# Designing a minibinder against an Edaphobacter modestus beta/gamma crystallin

A loop tryptophan, followed directly by a proline, marks the binding site on this beta/gamma crystallin from Edaphobacter modestus. The starting design, a 64-residue minibinder, lays helix 2 against that pair and reaches a separate, proline-rich target loop with helices 2 and 3.

Target sequence: MRRGSLLFLSVILLGAKQQPAHYPLPKSADITIGQPQWKQGDIDADSCRQYHLTPEQIRKQFRTYRLLSPGDVHDSYTVFQCWINGTVKVAGKTFTWESRPGNLMETNWPDGAKKMLGGKPSGELKD

Starting binder: METKKEIYRAISEYFKERGMKGEAEFKLLFAEAPDSDDKDFREVIESFRQNYPEDFEEFKRLRQ

Computed backbone of the complex, before any changes:
């Protein structure tokens, strides 16, 4: 029962540096942006209807958002019930994204694995 | 004098040899993307430097 040090070090190594904080898109990425969507009954439809994104905003999200754990999302972000779905196409491959107000994005760019990316949490959006 | 495409592939191989397939694939997508420019390159290099600083220094050392 006195061998916890090696197991502890293994856990630290596995968790520390596996995912980068951001994944920029190449210039040639072809971005498709859908229409705003929202969950009925949980949010003002007029506010969600006015939610929009430009290609420049999507590129900025991919350039600046950090990789988040589920704990990060739960602890630091408001998950708004508005979103826009879209795609990026790079070198003949298509990846999906879902962007929400509050600086959250879900995507499988660049490796096909589902991940959450985020900007500044809601309490830090003053700037 | 190496091209940006050759550098992306070299970085990809660096990560592949270390079992980091997602990072390797990320770099290869830039190698395969048409019309990659200096801004793309700077952003990818900065992502590498920010997220894997020890690997970034090792990669540079191996390529001197």
């Amino acid at each position: 029962m006195r061998r916890g040090s090696l197991l502890f070090l293994s856990v630290i190594l596995l968790g520390a540096k596996q995912q980068p904080a951001h994944y920029p898109l190449p210039k040639s990425a072809d971005i498709t942006i859908g229409q705003p969507q929202w969950k009925q009954g949980d949010i003002d439809a007029d506010s969600c209807r006015q939610y929009h994104l430009t290609p420049e905003q999507i590129r900025k999200q991919f350039r600046t958002y950090r990789l988040l754990s589920p704990g990060d999302v739960h602890d630091s972000y408001t998950v708004f019930q508005c979103w826009i779905n879209g795609t990026v196409k790079v070198a003949g491959k298509t990846f999906t994204w879902e962007s929400r107000p509050g600086n959250l994005m879900e995507t499988n760019w660049p490796d096909g694995a589902k991940k959450m990316l985020g900007g500044k949490p809601s309490g830090e959006l003053k700037d | 004098m190496e091209t940006k495409k050759e550098i992306y592939r070299a970085i990809s191989e660096y990560f592949k040899e270390r079992g980091m397939k997602g990072e390797a694939e990320f770099k290869l997508l830039f190698a395969e993307a048409p019309d990659s420019d200096d801004k793309d390159f700077r952003e990818v290099i900065e992502s590498f430097r920010q997220n894997y600083p020890e690997d970034f220094e090792e990669f540079k050392r191996l390529r001197q």

Every structure, gain, loss and neutral result here is a computational estimate, not a measurement. Each mutant is compared with the parent, the best design at that point. Residues belong to the binder unless identified as the target's.

## Helix 2 and its surroundings

F26->N, in helix 2, comes out ahead in the prediction and is carried forward. Phenylalanine lies against target Y23, P24, W109 and P110. Asparagine keeps target Y23 and P110 and hydrogen-bonds to the backbone of target P24, suggesting that exposed loop backbone suits a polar partner. Elsewhere, E25 gains a salt bridge to target K93, while hydrogen bonds to target S28 and H22 and a contact with target A21 disappear.

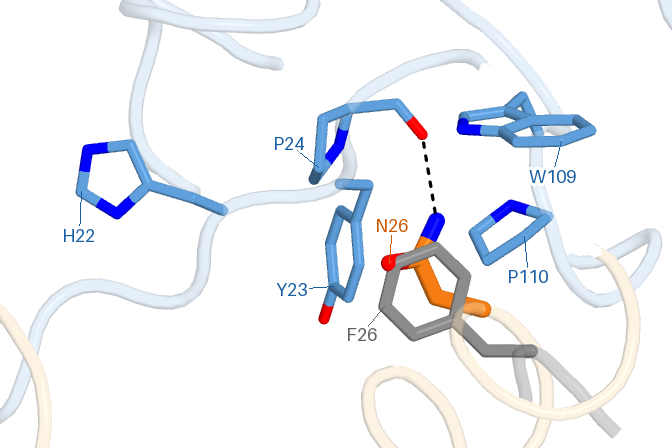
F26->N near target H22, Y23, P24, W109 and P110, with the old side chain gray, the new one orange and target residues blue. In every panel, a dashed line is a polar contact in that particular model; the text follows the consensus of the predictions, so the two can differ.

E23->M with L29->F, both in helix 2, is far inferior by the score. Methionine settles against target A21 and Y23, which glutamate only grazes, and phenylalanine adds target A91 to leucine's partners, target V90, F95, W109 and P110. However, the E25 salt bridge and A33's contact with target P26 are lost, so the extra bulk may displace the helix.

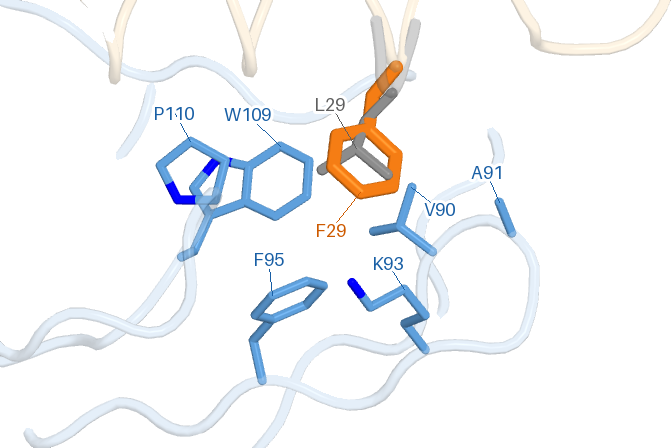
L29->F among target V90, A91, K93, F95, W109 and P110.

E32->M in helix 2 with E43->W in helix 3 falls far behind in the prediction. In the parent, E32 skims target A91 and K93, and E43 skims target R63. The mutant cannot be placed reliably, and such faint contacts do not explain why.

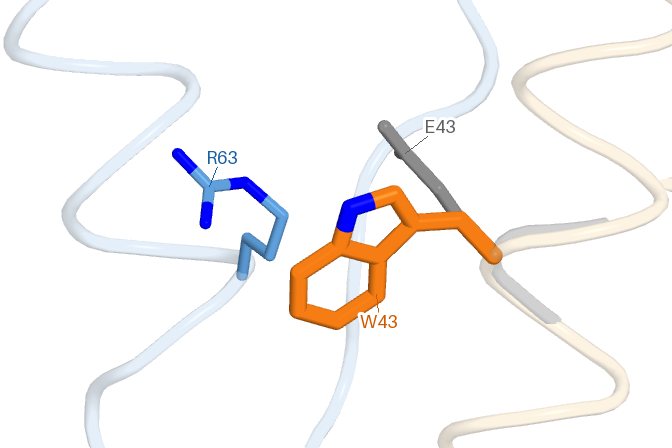
E43->W beside target R63, overlaid on the parent's pose.

F30->P is expected to reduce affinity sharply. The phenylalanine ring covers target P24, L25 and P26, and the mutant has no dependable binding mode. Proline probably both removes that nonpolar surface and distorts helix 2.

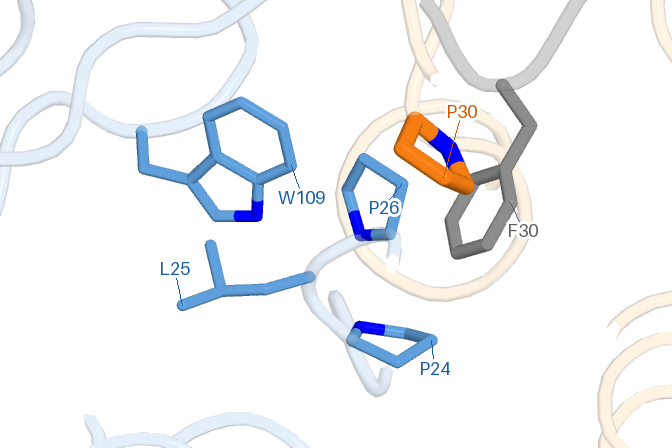
F30->P with target P24, L25, P26 and W109, overlaid on the parent's pose.

The mutant combining N26->F, F30->L and A33->S is far inferior by the score. Its placement is uncertain. The reversion removes the amide that bonds to target P24, leucine offers the target loop less surface than F30, and serine alters a loop residue resting on target P26. No single substitution can be blamed.

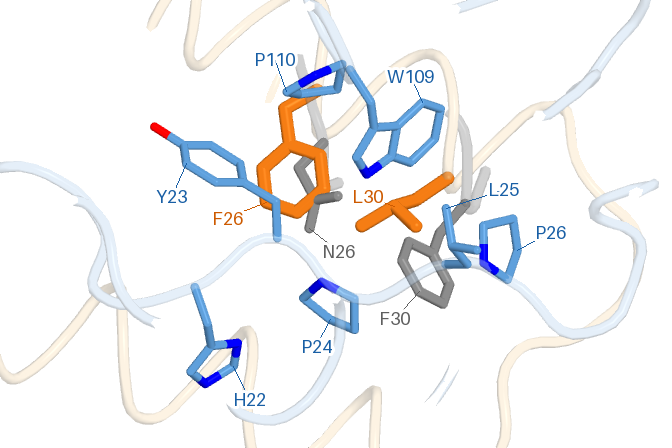
N26->F and F30->L beside target residues H22 to P26, W109 and P110.

## Acidic positions around the rim

Together, L29->Y, E32->D and D37->E come out far behind in the prediction. The parent's L29 occupies the hydrophobic patch around target W109, E32 sits at its edge, and loop residue D37 pairs with target K27. No reliable complex emerges. Tyrosine may be too large for the patch, as phenylalanine may be, but neither is tested alone.

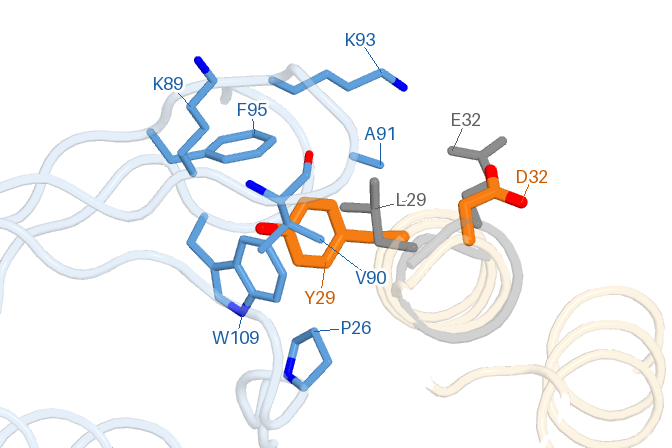
L29->Y and E32->D near target V90, A91, K93, F95 and W109, overlaid on the parent's pose.

E25->K with D40->W is expected to reduce affinity greatly. In helix 2, lysine reverses the charge facing target K93. In helix 3, tryptophan replaces a small residue that touches target P26 and hydrogen-bonds to the backbone of target K27. Repulsion and crowding are plausible, although the mutant's geometry is unresolved.

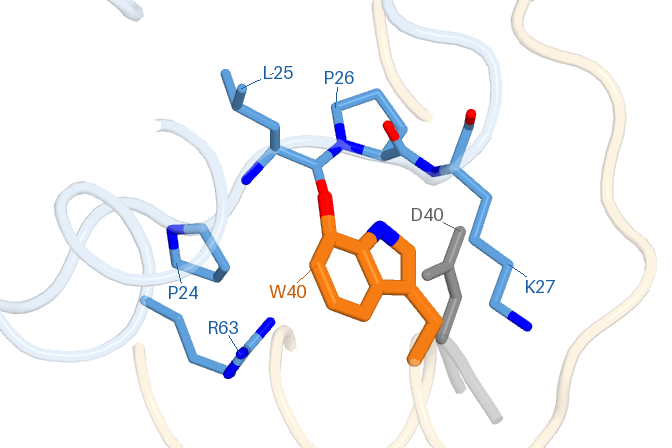
D40->W near target P24, L25, P26, K27 and R63.

Combining E25->D, D37->T and E54->W gives a mutant far inferior by the score. The parent's three acids form salt bridges with target K93, K27 and K17, respectively. Shortening one and removing two may cost too much charge pairing at once, but there is no trustworthy model to check.

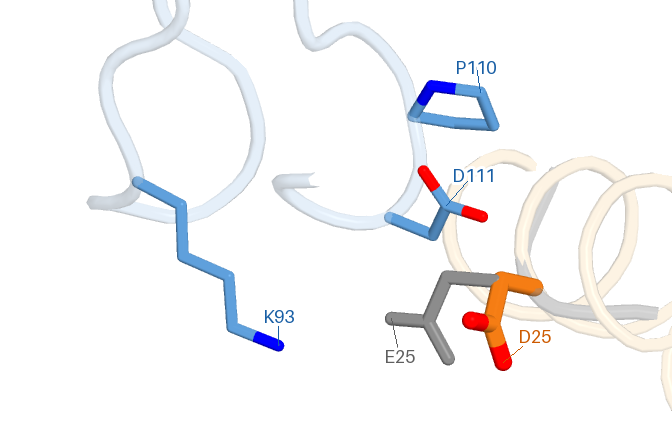
E25->D with target K93, P110 and D111, overlaid on the parent's pose.

E54->D alone, in helix 4, comes out about level in the prediction and is not kept. The shorter acid loses the salt bridge to target K17 and finds no lasting replacement, so that pairing appears dispensable.

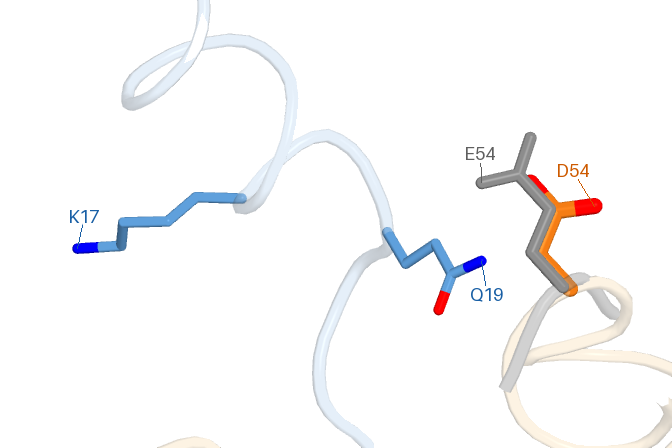
E54->D near target K17 and Q19.

## The connecting loop and helix 3

The combination of E32->K, P34->V and D40->N lands far behind in the prediction. Lysine rests on target A91, valine loses proline's contact with target S28, and asparagine keeps aspartate's contacts while adding a hydrogen bond to the backbone of target L25. Lost loop rigidity, or less negative charge near the target's lysines, may outweigh that bond.

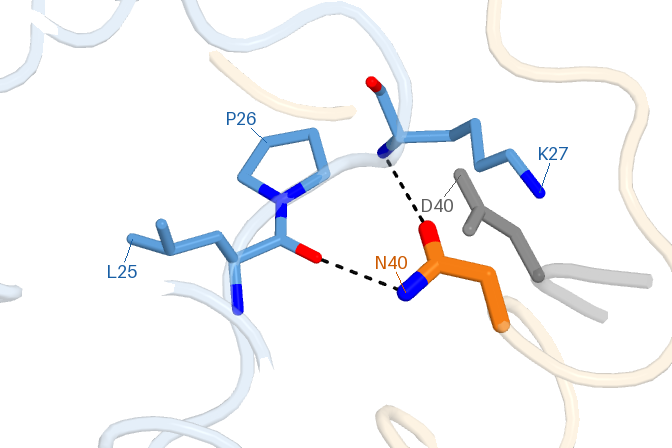
D40->N beside target L25, P26 and K27.

A33->S with D40->E is expected to enhance affinity, and this mutant becomes the parent. Serine stays against target P26. Glutamate leaves that proline but retains its packing and backbone hydrogen bond with target K27, while N51 gains contact with target H22. The longer acid may fit the spacing better, though neither substitution is isolated.

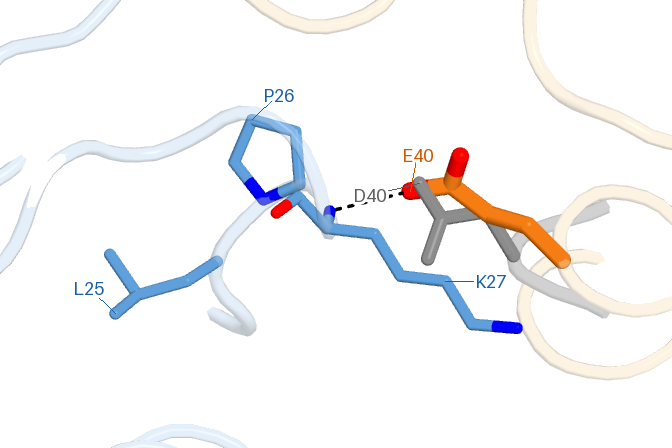
D40->E beside target L25, P26 and K27.

## The edges of the interface

The mutant carrying E25->S, Q50->G and Y52->N is superior by the score, and all three substitutions are retained. Serine gives up the salt bridge to target K93 but still lies against target P110 and D111, so that bridge seems unnecessary. Position 50, in helix 3, has no persistent contact before or after. Loop position 52 trades a hydrogen bond to the backbone of target H22 for a faint touch on target Q19. N51 also leaves target H22, while L29 picks up target V90. Helix 2 may sit better, but the credit cannot be divided.

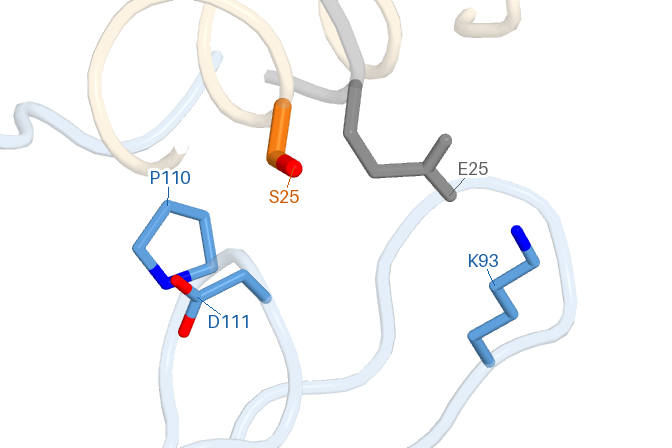
E25->S near target K93, P110 and D111.

E32->D is essentially neutral by the score, so the parent stays. Aspartate still brushes target A91 and loses only a marginal contact with target K93.

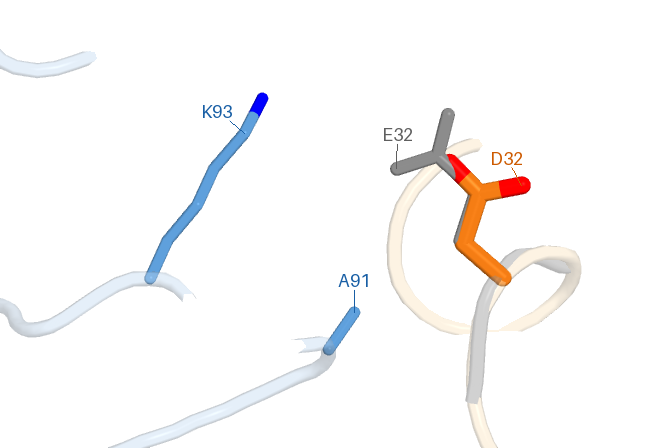
E32->D beside target A91 and K93.

S36->E in the loop with D55->S in helix 4 is expected to reduce affinity substantially. Neither position holds a stable target contact in either design. The binder shifts on the target, for reasons the contacts do not reveal.

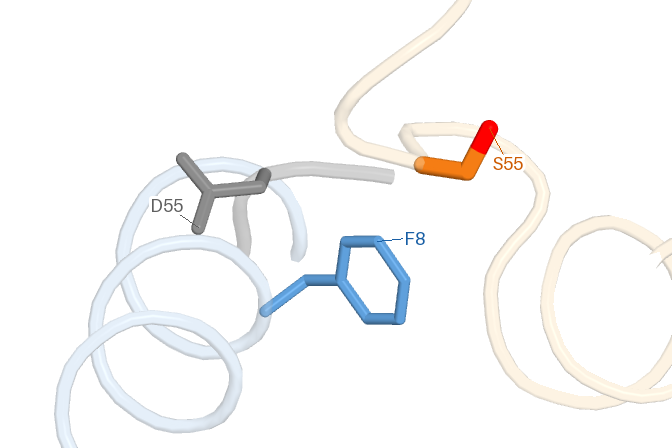
D55->S with target F8, the parent overlaid on the mutant's pose.

E32->I with S33->Y comes out far behind in the prediction. The parent has a small serine against target P26 and an acid just reaching target A91 and K93. The mutant finds no convincing placement, perhaps because tyrosine crowds the proline, the charge is lost, or both.

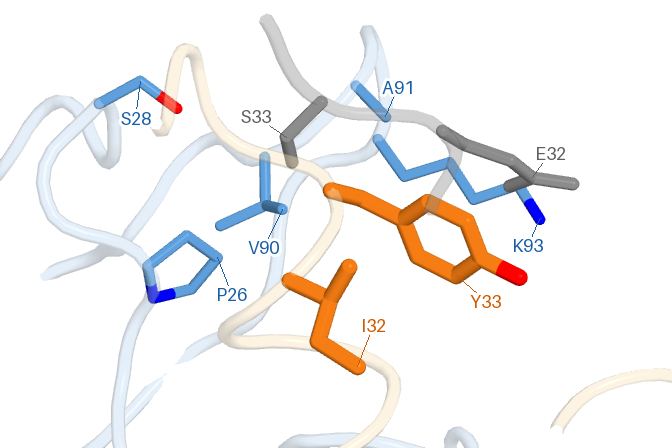
S33->Y and E32->I near target P26, S28, V90, A91 and K93, overlaid on the parent's pose.

E32->Q is inferior by the score. Like aspartate, glutamine grazes target A91 and loses target K93. Since aspartate is tolerated, negative charge seems to matter more here than direct contact, perhaps through longer-range attraction to that lysine.

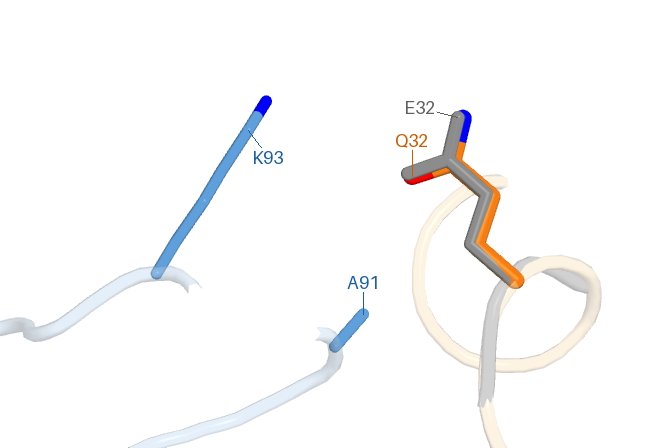
E32->Q beside target A91 and K93.

## The whole interface

The best design carries E25->S, F26->N, A33->S, D40->E, Q50->G and Y52->N. It comes out far ahead of the start in the prediction, with a confidently modelled interface.

Final binder: METKKEIYRAISEYFKERGMKGEASNKLLFAESPDSDDKEFREVIESFRGNNPEDFEEFKRLRQ

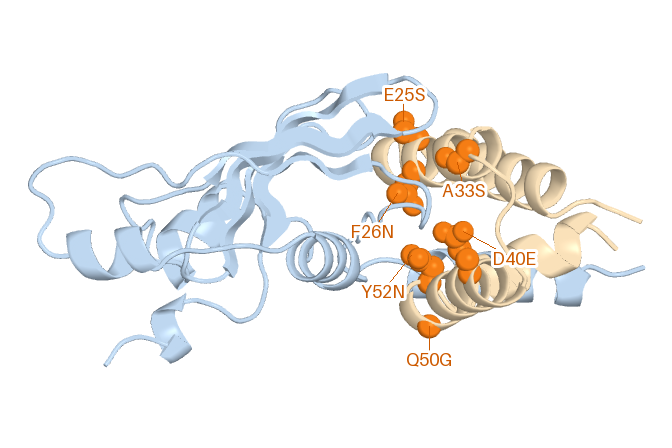
The final complex, with the target pale blue, the binder pale orange and side chains that differ from the start as orange spheres.

The predictions favor an interface carried by helix 2: leucine at 29 for target V90, F95, W109 and P110, phenylalanine at 30 across target P24 to P26, and asparagine at 26 to hydrogen-bond with the target's loop backbone. Around these, they favor small residues at 25 and 33, proline at 34, acids at 37 and 40 facing target K27, and an acid at 32. Salt bridges from positions 25 and 54 appear optional.

They disfavor proline at 30 and loss of the charge at 32. Aromatic residues at 29, 33 and 40 also look best avoided, although that evidence comes only from mutants with several substitutions.